Antibody Fv variants against holo-[acyl-carrier-protein] synthase

The target is holo-[acyl-carrier-protein] synthase from Buchnera aphidicola subsp. Acyrthosiphon pisum: MSIIGIGIDFVEILRIKNIFLKYGDKFARKILSTEEWKKYILIDDSISFLAKKFVAKEAASKALGTGINHQITFNQLEFYKNKSGKPKLRFLKHALKKSKEIQCKSIHVSISDQKLYAYALVILEN

The starting Fv, with heavy (HC) and light (LC) chains each numbered sequentially: VH: QITLKESGPTLVKPTQTLTLTCTFSGFSLTKSGRKVSWIRQPPGKALEWLASIDGENIKEYNPSLKSRLTVTKDTSKNQVVLTMTNMDPVDTATYYCARSLTRLILYWGQGTLVTVSS VL: DIQMTQSPSSLSTSVGDRVTITCRASQDINTLLAWYQQKPGKAPKLLIYDASKLQSGVASRFSGSGSGTDFTFTISSLQPEDVATYFCQQMETSYLTFGQGTKLEIK

Predicted complex (target, then binder):
């Protein structure tokens, strides 16, 4: 097994707050998958949730080698937690096709936030 | 414990403006995932959502009533105020304030019946 | 906006019977649906969200199912304290819309 992609990113939480104040649910709908949306509508801190998802998806797109574009969109990079609370990533649609093209077999995710920033690291292995 | 209570007039005349105050406790309206919503129920009829305001002061209104509605908050008093202009007898209903998430109502106030008649 | 059509409008049945109420959305809402119970003279109470998830403190005789446009609410064995109006609410948009309600009575 070898590493075939690495992505790291951060985002100012205030930037996400400002986008949310302007666009509200339109922003959230653009970045969230259907399953993430179900969690979003039940959480008590929308800004923090969206900031973590945004930065994690930017990192994932870098790990894929594509960035976010008209084929690889935010809602195709679905993050969830397993029963132990560990963050996981599943690729959907075009992102899934791309992950198969580069022979991705394992995905490692770390997501963290501080008062001002959210951070994410994504590592893909074959 | 989360509680919400509606207060205001129970009788208004046609064309008058209704002002209702929701006083709540057990939560703060400071985060974007927390809303106070206003919903009404005419006697024997379906519930109708009127307006919502969140902790970031984002306001949403029922489009069919938007020109008549204003929602504001006073975070220091744990209050949300609904104003509805040009009341008509068809607006007779029980008015509820509620603590909601973005799309789900978790806790309802007891409601206040507002009658609109001459 | 998303219209919710509920049936039946009223239902009269016996204690211990299985009760089924349906709700149909005017468009696909996935599983984004809630069910509320409103007893006479009281505020509504949340029973079920996301089509099938039981709210904390709600009796296990209540259940929900469905996805897309068609949803079902079930009381497995009707109890006397279940006399109420039941209604659905779509969770897809922030412009909340509700079913007309089903008035449930005991024979």
């Amino acid at each position: 097994m070898s590493i075939i992609g690495i992505g790291i990113d951060f985002v100012e939480i205030l930037r996400i707050k400002n986008i949310f104040l302007k666009y509200g649910d339109k922003f959230a709908r653009k970045i969230l998958s259907t399953e993430e949306w179900k969690k979003y509508i039940l959480i008590d801190d929308s800004i923090s949730f969206l900031a973590k998802k945004f930065v994690a998806k930017e990192a994932a797109s870098k790990a894929l080698g594509t960035g976010i574009n008209h084929q690889i969109t935010f809602n195709q990079l679905e993050f969830y937690k397993n029963k132990s609370g560990k963050p996981k990533l599943r690729f959907l649609k075009h992102a899934l096709k791309k992950s198969k093209e580069i022979q991705c077999k394992s995905i490692h995710v770390s997501i963290s936030d501080q008062k001002l920033y959210a951070y994410a690291l994504v590592i893909l292995e074959n | 414990q989360i509680t919400l209570k509606e207060s205001g007039p129970t009788l208004v005349k046609p064309t008058q403006t209704l002002t209702l105050t929701c006083t709540f406790s057990g939560f703060s309206l400071t985060k974007s995932g927390r809303k106070v919503s206003w919903i009404r129920q005419p006697p024997g009829k379906a519930l109708e959502w009127l307006a919502s305001i969140d902790g970031e002061n984002i306001k949403e209104y029922n489009p069919s009533l938007k020109s008549r509605l204003t929602v504001t908050k006073d975070t220091s008093k744990n209050q949300v105020v609904l104003t509805m202009t040009n009341m008509d007898p068809v607006d007779t209903a029980t008015y509820y304030c509620a603590r909601s998430l973005t799309r789900l109502i978790l806790y309802w106030g007891q409601g206040t019946l507002v009658t609109v008649s001459s | 906006d998303i219209q919710m059509t509920q049936s039946p409008s009223s239902l009269s049945t016996s204690v211990g019977d299985r009760v089924t109420i349906t709700c149909r959305a005017s468009q696909d809402i996935n599983t984004l649906l809630a069910w509320y119970q409103q007893k006479p003279g009281k505020a509504p109470k949340l029973l079920i969200y996301d089509a099938s998830k039981l709210q904390s403190g709600v009796a296990s005789r209540f259940s929900g199912s469905g996805s897309g446009t068609d949803f079902t609410f079930t009381i497995s064995s009707l109890q006397p304290e279940d006399v109420a109006t039941y209604f659905c609410q779509q969770m897809e948009t922030s412009y909340l819309t509700f079913g007309q309600g089903t008035k449930l009575e005991i024979k």

All structures and binding outcomes here are computed predictions, with no measurements behind them.

Round 1. The swaps are HC R34L, HC R103K and LC T31D. HC Arg34 forms a salt bridge with target Asp44, HC Arg103 pairs with target Asp25 and lies against Trp37 and Ile41, and LC Thr31 hydrogen-bonds to target Lys38. The variant is predicted to bind far worse, so the start remains the working design. No reliable bound structure emerges, and no single swap can be blamed.

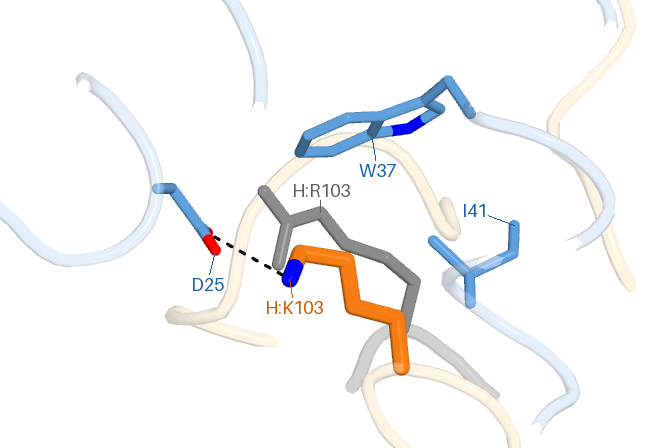
HC R103K is shown with target Asp25, Trp37 and Ile41, with the old side chain gray, the new one orange and target residues blue. Only one of the repeated predictions is pictured each time, with dashes for its possible hydrogen bonds; some don't hold up in repeat predictions, and the text doesn't count them.

Round 2. HC E60Y replaces a glutamate close to the like charge of target Asp25. The modelled variant engages the target less strongly than the working design does. The tyrosine finds no stable partner. LC Asp50 replaces LC Asn30 at target Lys38, and LC Met91 leaves target Ile41, shifts that may outweigh any relief from repulsion in this background.

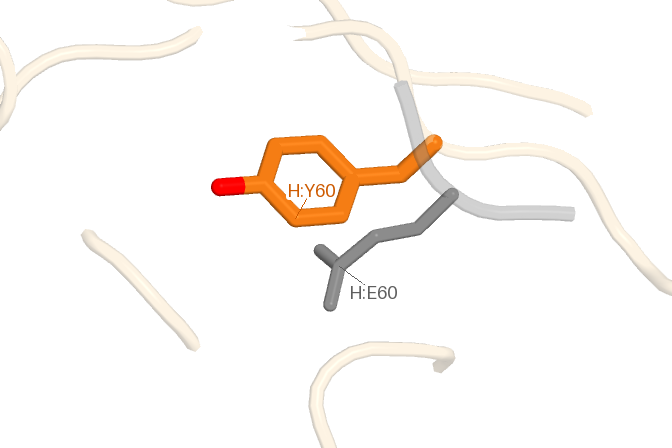
HC E60Y is shown, with no target residue near enough to draw.

Round 3. LC Y49E changes a framework tyrosine resting on target Leu42. Taken on its own, the swap is predicted to disfavor binding heavily. The complex cannot be modelled reliably, but a carboxylate is probably a poor neighbor for nonpolar leucine.

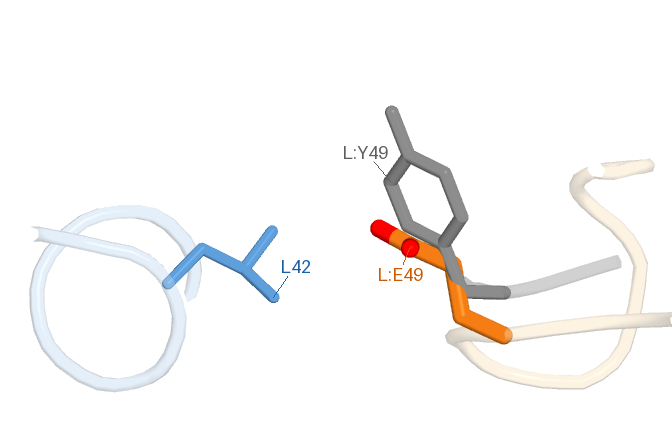
LC Y49E is shown with target Leu42.

Round 4. HC G33L adds a side chain where CDR-H1 grazes target Ile43, Asp44 and Ser46. It is expected to impair binding severely. No dependable binding position results; leucine may crowd the target loop or disturb a backbone shape that needs glycine.

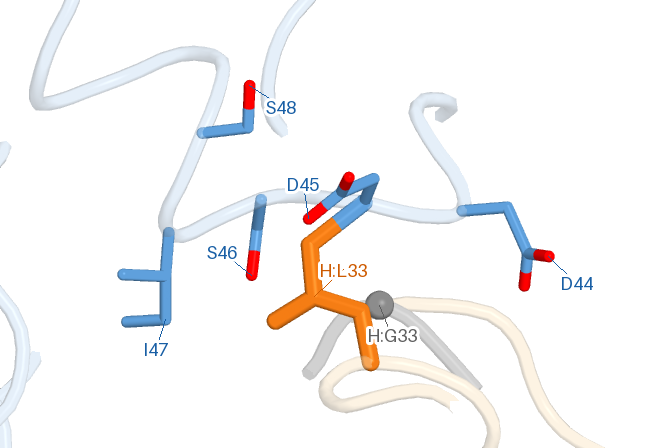
HC G33L is shown with target Asp44 through Ser48, the old binder overlaid on the new pose.

Round 5. HC E56L removes a CDR-H2 salt bridge to target Lys17. The variant is predicted to bind better and becomes the working design. The leucine nestles against target Lys17, Phe20, Leu21 and Ile47. Covering this largely hydrophobic patch is probably worth more than the charge pair.

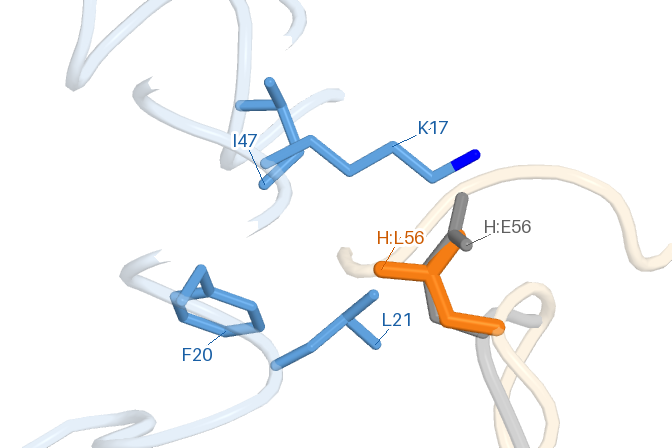
HC E56L is shown with target Lys17, Phe20, Leu21 and Ile47.

Round 6. HC I58V, HC E60Y and LC M91L come together. HC Ile58 contacts target Phe20 and Leu21, HC Glu60 now lacks a steady partner, and LC Met91 skims target Ile41 and Leu42. The modelled variant engages about as strongly as the working design and is not kept. The valine only grazes Leu21, the tyrosine stays unengaged and the leucine settles on Ile41, so small losses and gains may cancel.

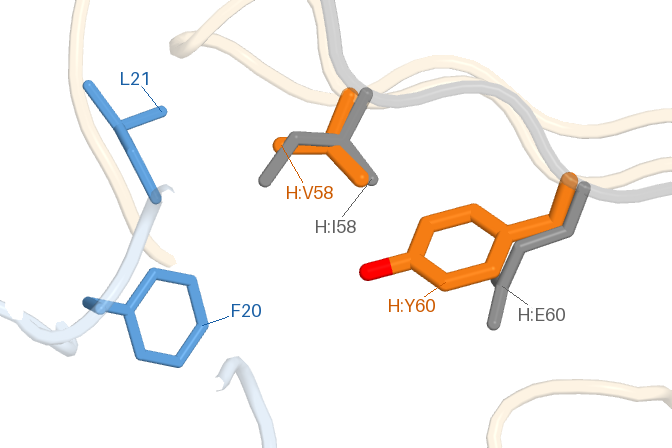
HC I58V and HC E60Y are shown with target Phe20 and Leu21.

Round 7. LC T31Y and LC E92W replace a hydrogen bond partner of target Lys38 and a salt bridge partner of target Arg29. Taken together, they are predicted to disfavor binding heavily. Without a trustworthy structure the cause is uncertain, though two bulky rings may fit these polar sites poorly.

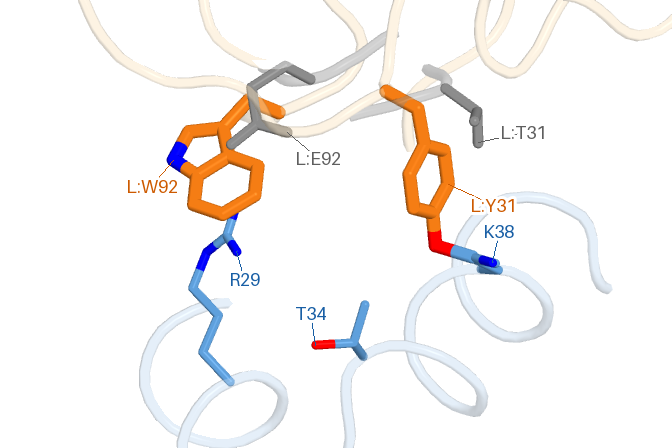
LC T31Y and LC E92W are shown with target Arg29, Thr34 and Lys38.

Round 8. HC K31Y replaces a CDR-H1 lysine that forms a salt bridge with target Asp45. It is expected to impair binding slightly. The ring lies against target Asp44 and Asp45, while HC Leu56 loses target Ile47. The new packing may not quite repay that loss and the missing charge pair.

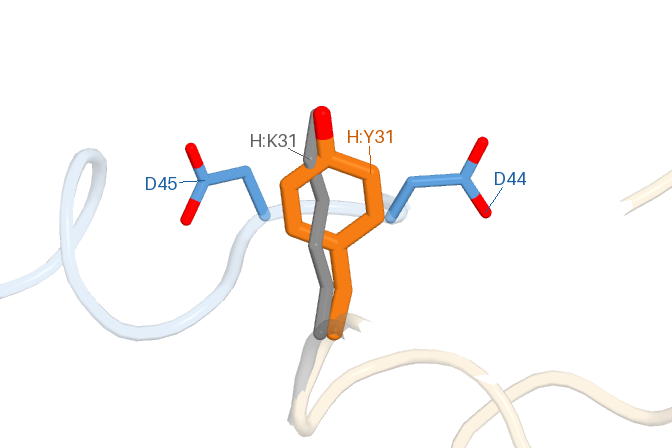
HC K31Y is shown with target Asp44 and Asp45.

Round 9. LC Y49V shortens the side chain resting on target Leu42. The variant is predicted to bind about equally and is not kept. Valine still reaches Leu42, which, given the glutamate result, suggests that nonpolar character matters here more than a ring.

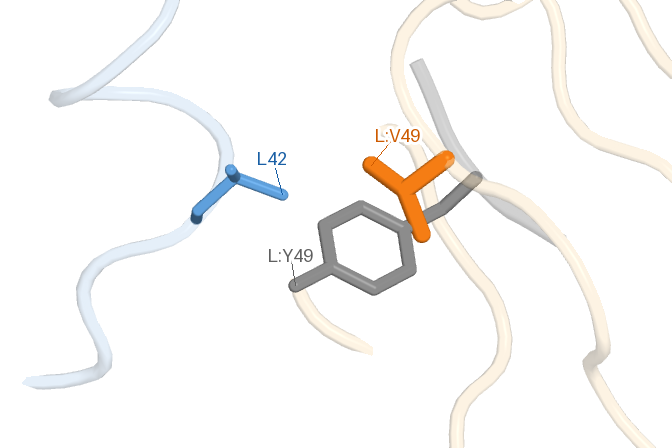
LC Y49V is shown with target Leu42.

Round 10. HC I58V is paired with HC R103V. HC Ile58 covers target Phe20 and Leu21. HC Arg103, in CDR-H3, pairs with target Asp25 and touches Trp37 and Ile41, but sits near the positive Arg29. The modelled variant engages far more strongly than the working design and replaces it. Both valines keep the hydrophobic contacts, and HC Lys35 takes over the salt bridge to Asp25. Relief of repulsion from Arg29 is a plausible reason, although neither swap is tested alone.

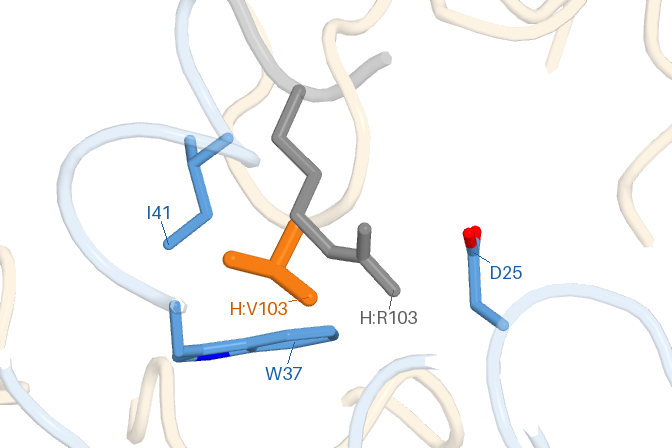
HC R103V is shown with target Asp25, Trp37 and Ile41.

Round 11. HC L101V trims a residue touching target Ile41 and Leu42, and LC S94H enlarges one that brushes target Asp25. Together they appear binding-neutral in the prediction and are not kept. The valine retains only Ile41, and the histidine remains marginal. A new hydrogen bond from HC Thr102 to the Ile41 backbone may offset the lost packing.

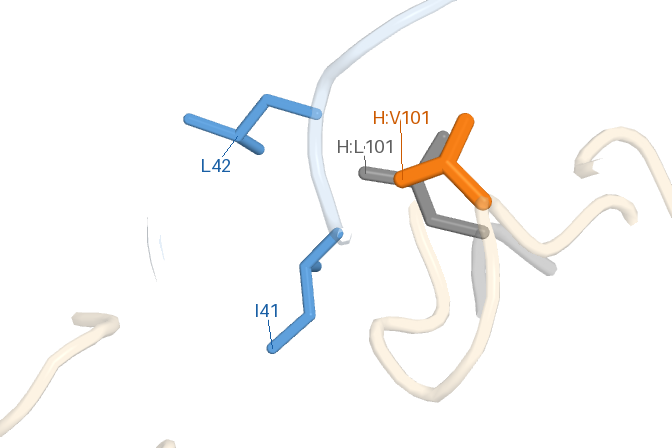
HC L101V is shown with target Ile41 and Leu42.

Round 12. The swaps are HC R34V, HC D54N and HC E60Y. HC Arg34 touches target Asp44 and hydrogen-bonds to the Ile43 backbone, HC Asp54 grazes target Phe20, and HC Glu60 again lies near target Asp25. The set is expected to improve binding slightly and becomes the working design. The valine keeps Asp44, the asparagine stays peripheral, and the tyrosine now lies on Asp25, hydrogen-bonding to its side chain and backbone. Trading repulsion for hydrogen bonds may help in this background, but the credit cannot be divided.

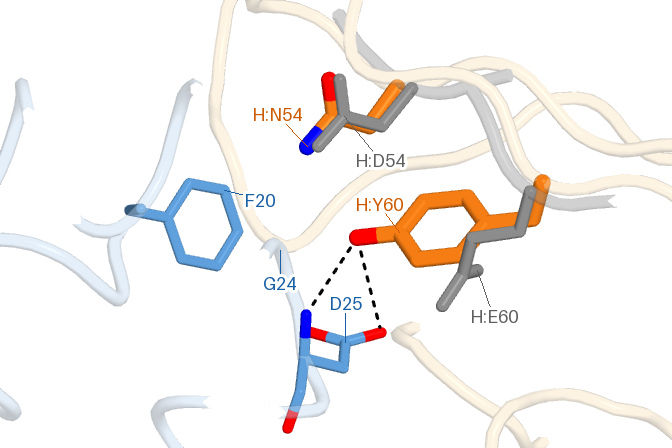
HC E60Y and HC D54N are shown with target Phe20, Gly24 and Asp25.

Round 13. HC K31N, HC K35W and LC E92Y replace residues forming salt bridges with target Asp44, Asp25 and Arg29, respectively. The variant is predicted to bind worse. The asparagine still touches Asp44, the tryptophan hardly reaches target Phe20 and Asp25, and the tyrosine lies against and hydrogen-bonds to Arg29. These neutral contacts probably fall short of the charge pairs.

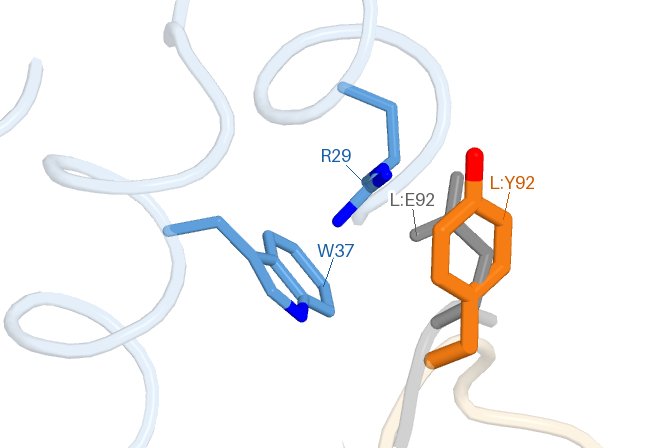
LC E92Y is shown with target Arg29 and Trp37.

Round 14. LC M91L and LC E92L alter CDR-L3, where the methionine contacts target Ile41 and the glutamate pairs with target Arg29. The modelled variant engages less strongly than the working design. LC Leu91 preserves the old contacts, whereas LC Leu92 offers only backbone hydrogen bonds to target Arg29 and Trp37. The missing Arg29 salt bridge may be the cost, though HC Lys31 also loses target Asp44.

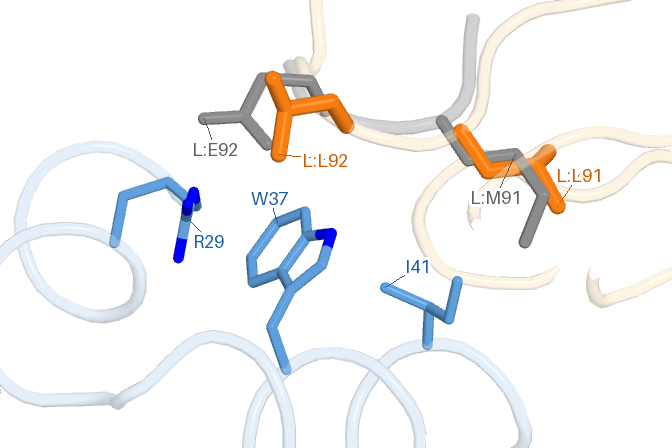
LC M91L and LC E92L are shown with target Arg29, Trp37 and Ile41.

Round 15. HC K31N, LC N30S and LC M91I are combined. HC Lys31 pairs with target Asp44, LC Asn30 touches target Thr34 and hydrogen-bonds to Lys38, and LC Met91 rests on target Ile41. As a set they are computed to be binding-neutral and are not kept. The new asparagine stays on Asp44, the serine largely withdraws and the isoleucine holds Ile41. Added packing by HC Thr102 and HC Leu104 may compensate for the lost polar contacts.

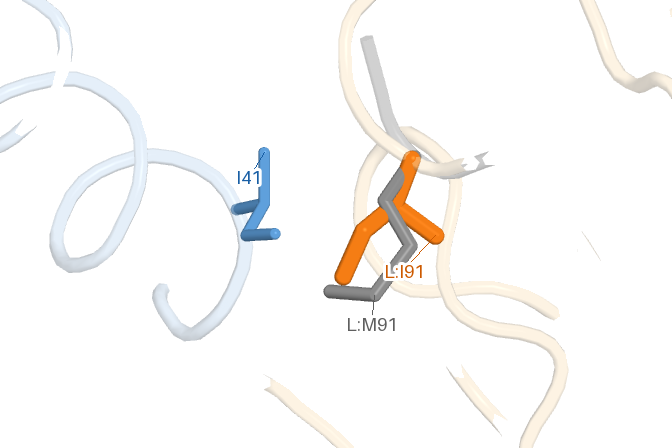
LC M91I is shown with target Ile41.

Round 16. HC K31H and HC V34T change two residues contacting target Asp44, and HC V103S changes one on target Ile41. They are expected to make little difference to binding and are not kept. The histidine hydrogen-bonds to target Asp45 and the threonine to Asp44, perhaps balancing the serine's faint contact with Ile41.

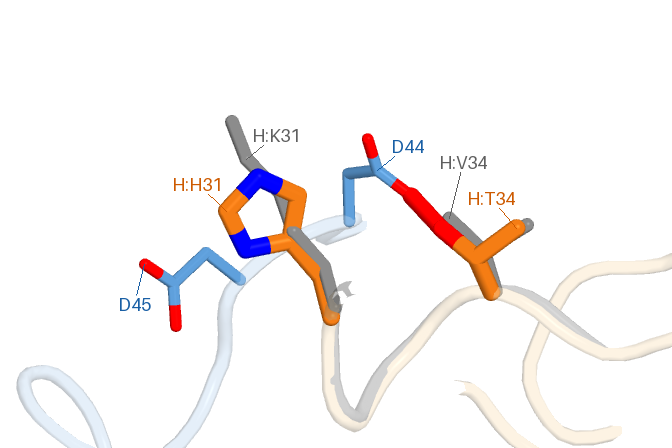
HC K31H and HC V34T are shown with target Asp44 and Asp45.

Round 17. HC K35H and LC D50G replace the salt bridge partners of target Asp25 and Lys38. The variant is predicted to bind about equally, and the working design stands. The histidine scarcely reaches Asp25, and the glycine has no lasting contact. The contacts do not explain why losing both pairs costs so little.

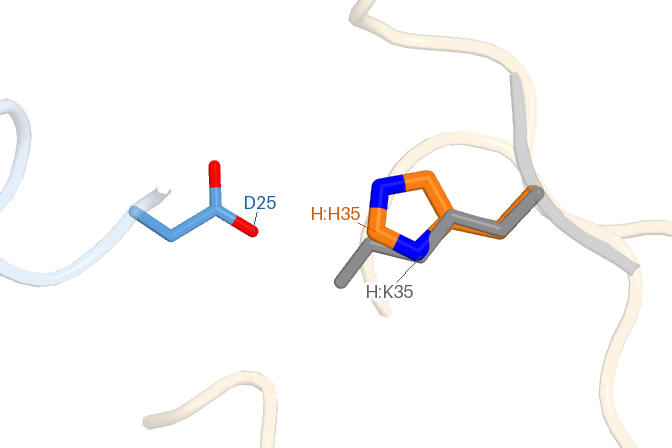
HC K35H is shown with target Asp25.

The best design comes from round 12 and is predicted to bind far better than the start. It carries HC R34V, D54N, E56L, I58V, E60Y and R103V, with the LC unchanged: VH: QITLKESGPTLVKPTQTLTLTCTFSGFSLTKSGVKVSWIRQPPGKALEWLASINGLNVKYYNPSLKSRLTVTKDTSKNQVVLTMTNMDPVDTATYYCARSLTVLILYWGQGTLVTVSS VL: DIQMTQSPSSLSTSVGDRVTITCRASQDINTLLAWYQQKPGKAPKLLIYDASKLQSGVASRFSGSGSGTDFTFTISSLQPEDVATYFCQQMETSYLTFGQGTKLEIK

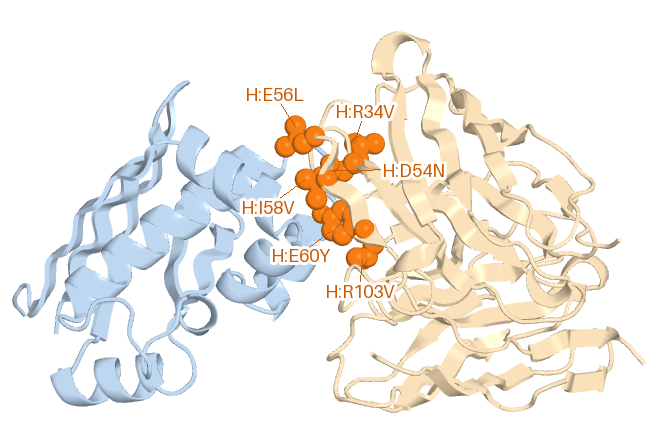
The final complex is shown with the target pale blue, the binder pale orange and side chains that differ from the start as orange spheres.

The predictions favor nonpolar side chains on two target patches: HC Leu56 and HC Val58 over Phe20 and Leu21, and HC Leu101, HC Val103, LC Tyr49 and LC Met91 over Ile41 and Leu42. Leucine at HC 56 is the only gain shown by a lone swap. The second patch tolerates several aliphatic replacements, and the best variants have a small, uncharged residue at HC 103.

Around these patches, the predictions favor polar partners for the target's charges. Every variant lacking LC Glu92, the partner of target Arg29, fares worse, although each carries other swaps. Tyrosine at HC 60 appears useful only where it reaches target Asp25, and the salt bridges of HC Lys31, HC Lys35 and LC Asp50 are replaceable in some combinations. The predictions argue against bulk at HC Gly33, a negative charge at LC 49, and large rings at LC 31 and 92 together.